Nanobody replacements against a polymorphic toxin type 30 domain

The site on this Streptomyces polymorphic toxin type 30 domain-containing protein posed a mixed chemical problem. Built largely from loops, with some strand and helix, it set leucine, methionine and proline side chains among charged groups and backbone amides. A binder had to cover the greasy parts without stripping water from polar groups and leaving them unpaired. All structures and binding outcomes described here were computed, and none was measured.

Target sequence: MTNPHAWADPLGLAPCPSRVEGGGWDVRGRNPLDIVPGDAEMRTLKPDPNGGAQKGVEYKWQDSETGNTVRLRVHDKDGTAPPGSNAANGGIYRLSIGGRYQDEAGNLYHRQVHNPNSPNYNDNAAHATHIPWPTQFPLPY

Starting nanobody sequence: QVQLVETGGGLVQPGGSLRLSCTASGFRVRLYDMTWYRQAPGKQRELVAVINLLGDDTNYTDSVRGRFTISRDNTKNMVYLQMNSLKPEDTAVYYCNVLGYESWGQGTQVTVSS

Predicted structure:
Amino acid sequence: MTNPHAWADPLGLAPCPSRVEGGGWDVRGRNPLDIVPGDAEMRTLKPDPNGGAQKGVEYKWQDSETGNTVRLRVHDKDGTAPPGSNAANGGIYRLSIGGRYQDEAGNLYHRQVHNPNSPNYNDNAAHATHIPWPTQFPLPY
Amino acid sequence: QVQLVETGGGLVQPGGSLRLSCTASGFRVRLYDMTWYRQAPGKQRELVAVINLLGDDTNYTDSVRGRFTISRDNTKNMVYLQMNSLKPEDTAVYYCNVLGYESWGQGTQVTVSS
Repeated sequence: MTNPHAWADPLGLAPCPSRVEGGGWDVRGRNPLDIVPGDAEMRTLKPDPNGGAQKGVEYKWQDSETGNTVRLRVHDKDGTAPPGSNAANGGIYRLSIGGRYQDEAGNLYHRQVHNPNSPNYNDNAAHATHIPWPTQFPLPY
Repeated sequence: QVQLVETGGGLVQPGGSLRLSCTASGFRVRLYDMTWYRQAPGKQRELVAVINLLGDDTNYTDSVRGRFTISRDNTKNMVYLQMNSLKPEDTAVYYCNVLGYESWGQGTQVTVSS
């Protein structure tokens, strides 16, 4: 098939973001919800009684390429997050595939990058995987 | 590009009914909490109704509760507002939107008068 634009798009949707080597999605400049399949499970997040996030949605599905569980979790500002973090400054999302989180470009990180007791601990990766919600797109909450 | 097109407004006598429709493009309504707002001349836009993304919870401003019903059809990417027992104070331009989003369609005029 040589022409990917041969079909009409009655809803005016953008094409699905590209998968990168390693299995993540490159969502830079895109609505992150564009990767969510039509049959994804959805749930709302309960308000954190300790002053963390008060609104959010989680989308969950099985990745057809790897068989891993994919979770896309979106929530508002987390009042308990460390100062200077993305979550302390506004709404963010996190995207995991088989327990590994990706950054906005689709790079997957070792599952222990958030664990200060691990040799794979990496503050930059922990920061990069808490991705600010792109303000040009509506929030799902 | 997010677009919202509201239709179904018109002139109706008190006690009458109208059904408003909202056709959305550029996004899938299934993934969002959806709303209806209204704005009467010289007044601020006010929230009328909300339906959550799961479809299991709806809420209404007090002045319309029991008379108006919000619903959605995710397969058609549409949202509806059924308005019954209309009153002159319901006269307004009605807008649908994603909850909390600041870009608006043109709306549809509802006029309730004898």

Residues were numbered sequentially along each chain, not by an antibody scheme. Each variant was made from the best design so far, called the parent, and compared with it.

Replacing Leu31 in CDR1 with Arg gave a variant that ranked far lower than the starting design. The leucine had rested against target Leu33 and Tyr59, with its backbone hydrogen-bonded to that tyrosine. With arginine, the nanobody could not be placed reliably, probably because a long, charged side chain suited this hydrophobic spot poorly.

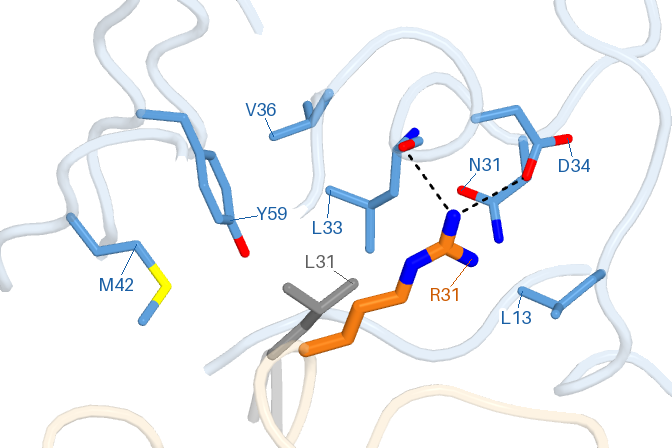
Leu31 to Arg near target Leu33, Val36 and Tyr59, with the old side chain gray, the new one orange and target residues blue. In every panel, a dashed line is a polar contact in that particular model; the text goes by what most predictions agree on, which may be fewer bonds.

Asp33 to Ala, also in CDR1, came out far ahead in the prediction and became the parent. Aspartate had only grazed target Pro140, whereas alanine formed a backbone-to-backbone hydrogen bond with it. Removing a carboxylate that is costly to bury may have let the main chains approach. Elsewhere, binder Val2 gained contact with target Asp9 and Leu11, binder Gly26 bonded to the backbone of target Leu13, and binder Asn77 left target Leu11.

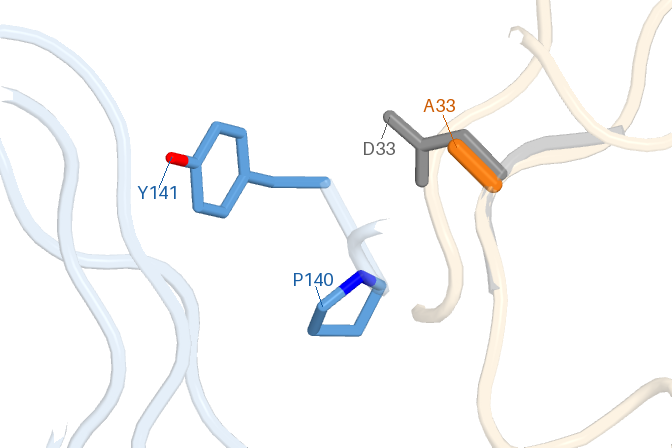
Asp33 to Ala beside target Pro140 and Tyr141.

Leu54 to Gly, in CDR2, ranked lower than this new parent. Leucine had covered target Met42, Arg43 and Thr44 along a strand, while glycine hardly reached Met42. Contacts also shifted farther away, with binder Val2 moving from target Asp9 and Leu11 to Pro138. Lost packing and a more flexible loop were both plausible costs.

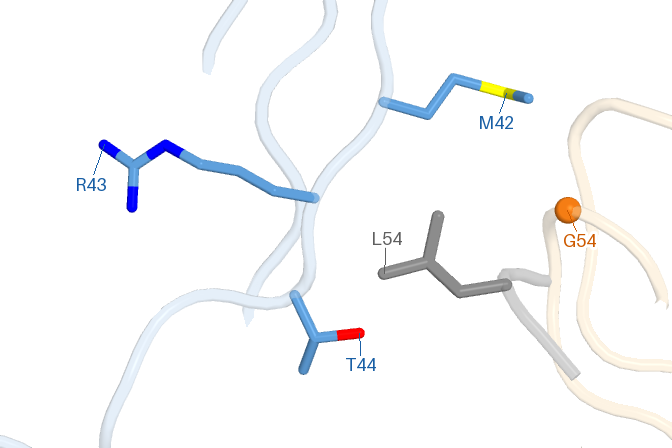
Leu54 to Gly beside target Met42, Arg43 and Thr44.

With Phe27 to Leu in CDR1, the variant came out behind. The ring had lain against target Leu11, but leucine only brushed target Leu13 and Pro138. Binder Val2 also lost target Asp9 and Leu11, and binder Gly26 lost its bond to target Leu13, suggesting that the larger ring helped seat this whole edge.

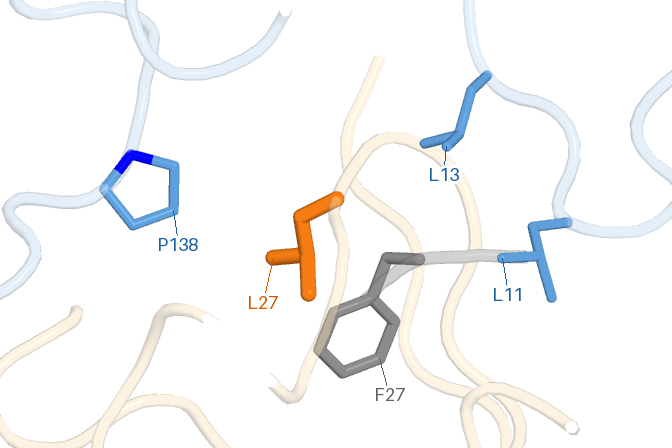
Phe27 to Leu near target Leu11, Leu13 and Pro138.

A variant combining Phe27 to Gln, Ala33 to Asn and Leu53 to Phe ranked far lower. In the parent, these binder positions had respectively touched target Leu11, bonded to the backbone of target Pro140, and nestled against target Met42, Val57 and Tyr59. No dependable binding arrangement emerged. Added polarity in CDR1 or added bulk in CDR2 could have been responsible, but their effects were inseparable.

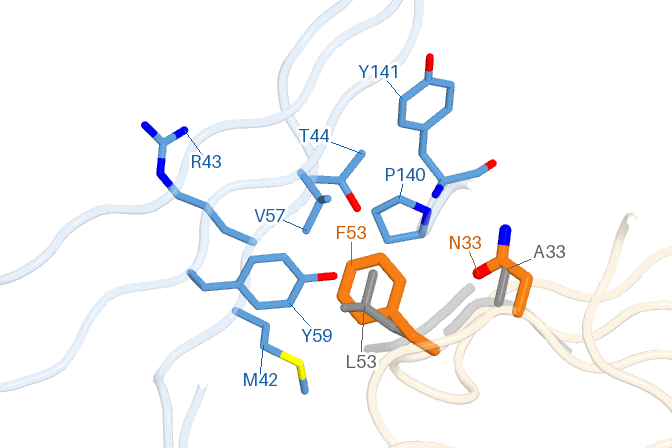
Leu53 to Phe and Ala33 to Asn, with target Met42, Val57, Tyr59, Pro140 and Tyr141.

Gly26 to Asp, Asn52 to Asp and Leu54 to Phe together fell far behind the parent. The glycine had bonded to the backbone of target Leu13, the asparagine had skimmed target Thr44, and the leucine had spanned target Met42 through Thr44. The variant's placement was uncertain, so its contacts could not distinguish the cost of two new negative charges from that of a larger ring.

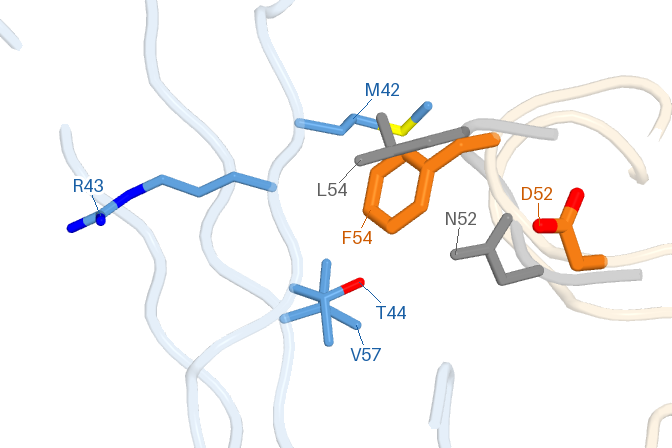
Leu54 to Phe and Asn52 to Asp near target Met42, Arg43, Thr44 and Val57.

The prediction put Arg30 to Phe, made with Asn52 to Leu and Leu99 to Trp, far behind. Binder Arg30 had hydrogen-bonded to the backbone of target Gly38 and Ala40, which a phenyl ring cannot do. Binder Asn52 and Leu99 had only glancing contacts, with target Thr44 and Pro138 respectively. Losing the arginine's bonds was a plausible cause, though it was not isolated and the variant gave no trustworthy complex.

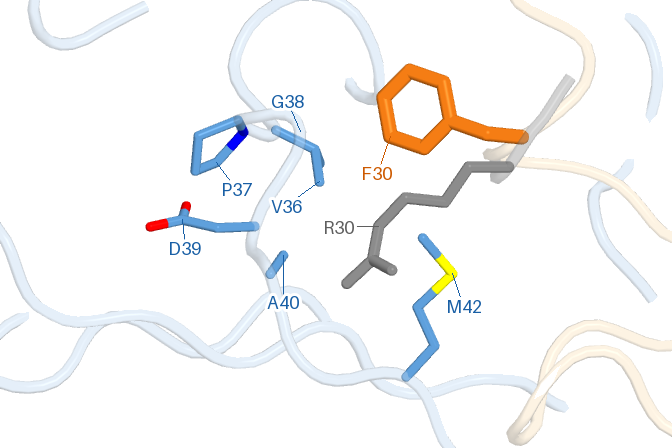
Arg30 to Phe beside target Gly38, Asp39, Ala40 and Met42.

Phe27 to Tyr, Asn52 to Ser and Leu99 to Ile, one replacement in each CDR, ranked far lower as a set. The new isoleucine reached target Tyr141, but neither the tyrosine nor the serine kept a consistent contact, so position 27 no longer covered target Leu11. Binder Val2 lost its packing and Tyr101 its hydrogen bond with target Asp9, and binder Gly26 lost its bond to target Leu13. The new contact apparently could not offset these losses.

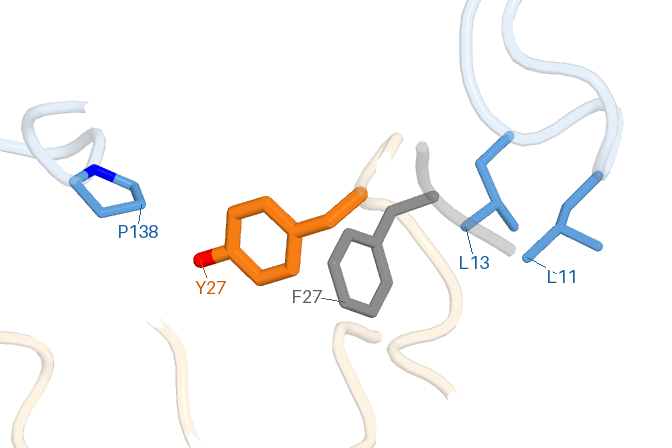
Phe27 to Tyr near target Leu11, Leu13 and Pro138.

On its own, Tyr32 to Glu in CDR1 came out far behind. Tyrosine had bridged distant parts of the target chain, touching Leu11, Leu33, Pro138 and Pro140 while hydrogen-bonding to Asn31. Glutamate left the nanobody without a well-defined position, likely because it removed the aromatic face and put a charge among nonpolar residues.

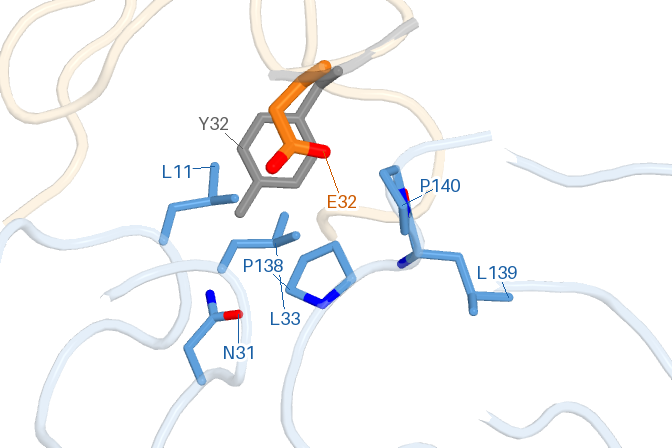
Tyr32 to Glu, overlaid on the parent's pose, among target Leu11, Asn31, Leu33, Pro138 and Pro140.

Leu54 to Trp ranked far lower. Leucine had fitted against target Met42, Arg43 and Thr44, whereas no reliable fit was found with tryptophan. Since glycine had also fallen behind, this position seemed to need some hydrophobic bulk without accommodating a large, rigid ring.

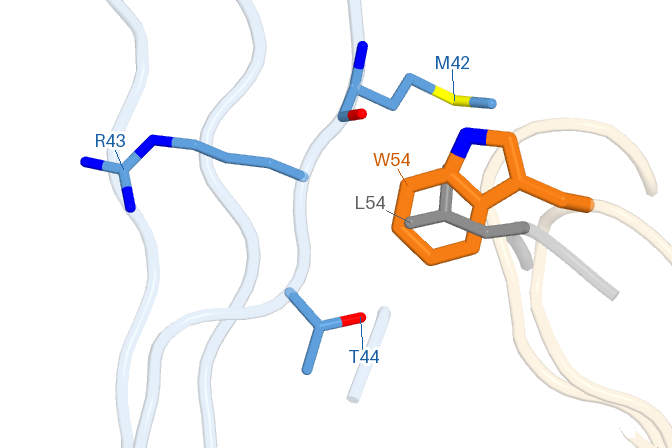
Leu54 to Trp beside target Met42, Arg43 and Thr44.

Leu54 to Ile came out about level with the parent and was not carried forward. Isoleucine retained target Met42 and Arg43, though not Thr44. An aliphatic side chain of the same size apparently served as well despite its different branching.

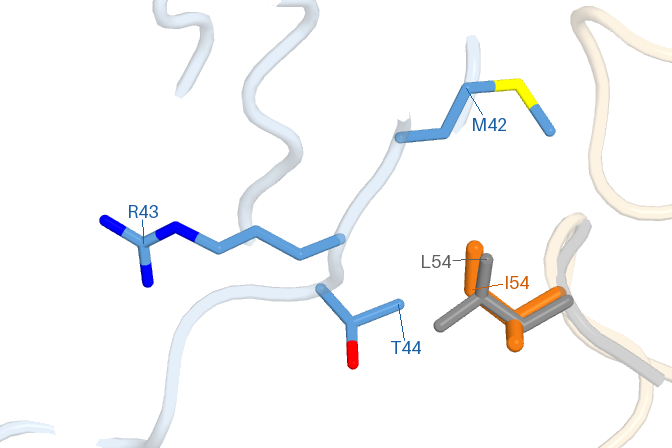
Leu54 to Ile beside target Met42, Arg43 and Thr44.

Leu53 to Pro, in CDR2, ranked higher and became the parent. Proline kept target Met42 but gave up Val57 and Tyr59, while binder Asn52 and Asp56 both gained hydrogen bonds to target Thr44. Binder Gly26 lost its bond to target Leu13, and binder Arg30 its contact with target Met42. Proline restricts the backbone, and may have held the loop in a shape whose new polar contacts outweighed those losses.

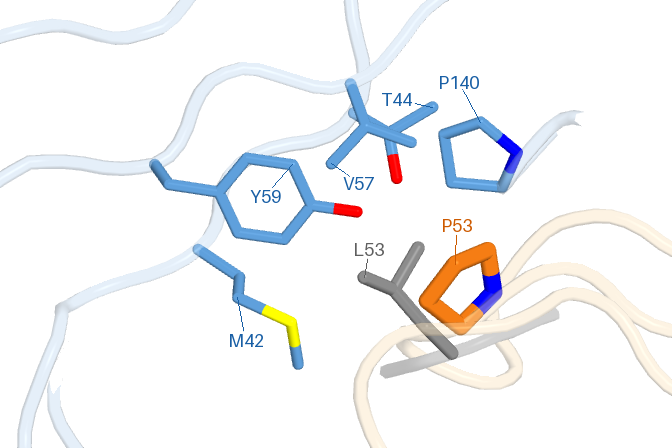
Leu53 to Pro near target Met42, Thr44, Val57 and Tyr59.

Gly26 to Ser, in CDR1, finished far behind the proline-containing parent. Both residues only brushed target Leu11, Gly12 and Leu13, so the local contacts did not explain the drop. Elsewhere, binder Val2, Arg28 and Pro53 lost their packing against target Asp9, Leu13 and Met42 respectively. Glycine may have allowed a backbone shape that serine disfavored.

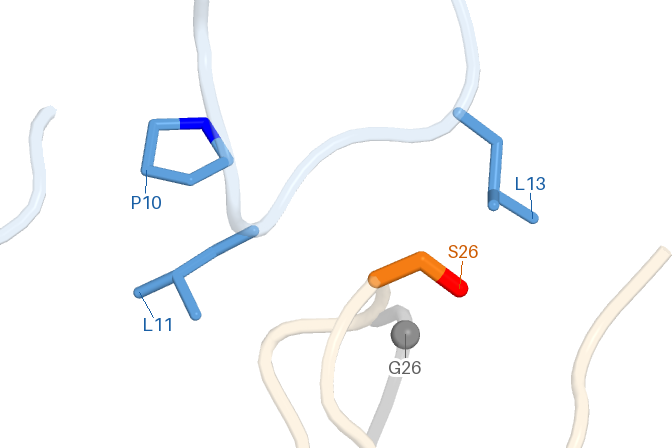
Gly26 to Ser near target Pro10, Leu11 and Leu13.

Ala33 to Pro, combined with Val98 to Ile and Tyr101 to His in CDR3, ranked lower. Proline still touched target Pro140 and Tyr141 but, having no amide hydrogen, could not donate a backbone bond. Isoleucine and histidine kept only target Pro138, giving up the valine's contact with target Leu11 and the tyrosine's hold on target Asp9, Pro10 and Leu11. Binder Val2 and Phe27 also left that loop. Gains at binder Gly26, Arg30 and Tyr32 apparently did not compensate, and no single replacement could be blamed.

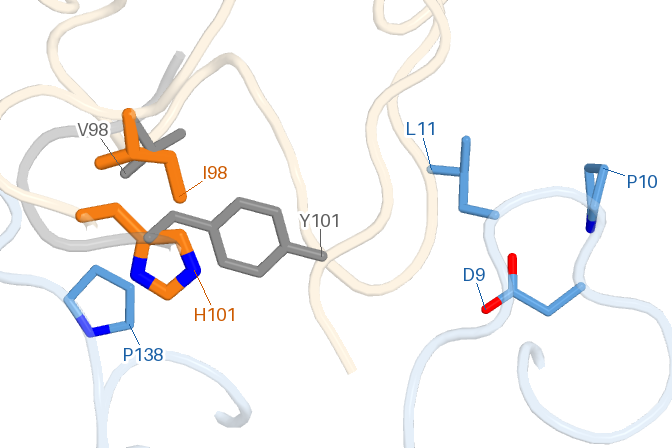
Tyr101 to His and Val98 to Ile near target Asp9, Pro10, Leu11 and Pro138.

Val29 to Ser, Leu54 to Ile and Leu99 to Arg together came out ahead, and all were kept. Binder position 29 had no consistent target contact before or after, position 54 still covered target Met42, Arg43 and Thr44, and position 99 still grazed target Pro138. Binder Tyr32 lost its contact with that proline. These contacts did not explain the gain. Isoleucine alone had been neutral in an earlier parent, which hinted at the two polar replacements without establishing either.

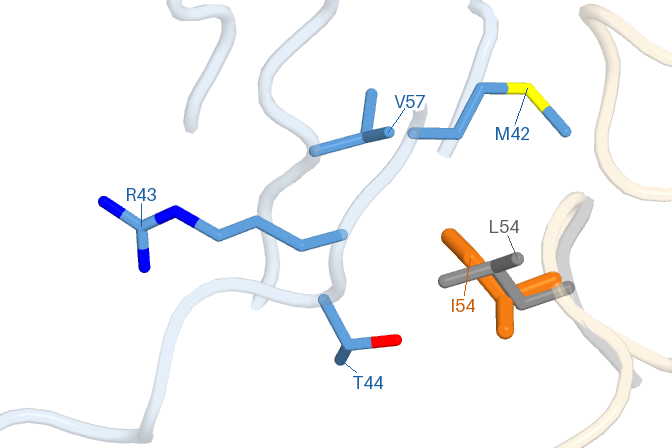
Leu54 to Ile with target Met42, Arg43, Thr44 and Val57.

That variant was the best overall, ranking far higher than the start with a confidently predicted interface. It carried Val29 to Ser, Asp33 to Ala, Leu53 to Pro, Leu54 to Ile and Leu99 to Arg.

Final nanobody sequence: QVQLVETGGGLVQPGGSLRLSCTASGFRSRLYAMTWYRQAPGKQRELVAVINPIGDDTNYTDSVRGRFTISRDNTKNMVYLQMNSLKPEDTAVYYCNVRGYESWGQGTQVTVSS

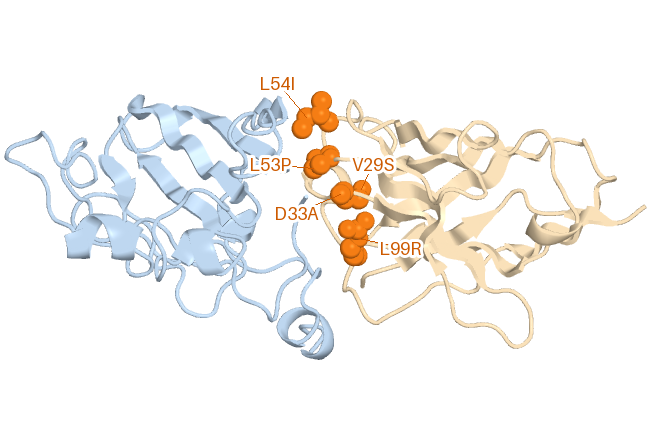
The whole final complex, with the target pale blue, the binder pale orange and side chains that differ from the start as orange spheres.

The predictions favored an interface centered on CDR1. Binder Phe27, Leu31 and Tyr32 supplied aromatic and aliphatic surfaces for target Leu11, Leu33, Tyr59 and Pro140, while binder Arg28 and Arg30 hydrogen-bonded to the target backbone. Glycine was preferred at binder position 26, and at 33 a small, uncharged residue with a free backbone amide. In CDR2, the favored pairing was proline at 53 and a medium aliphatic side chain at 54, with binder Asn52 and Asp56 bonding to target Thr44 and binder Asp57 forming a salt bridge with target Lys55. Binder Val2, Val98 and Tyr101 completed the cover over the target loop from Asp9 to Leu11.

The predictions disfavored the charged residues tried at binder positions 31 to 33, serine at 26, leucine at 27, and either glycine or tryptophan at 54. Replacements at 30, 52, 98 and 101 fell behind only in combinations, so the case for keeping those residues rested mainly on their modelled contacts.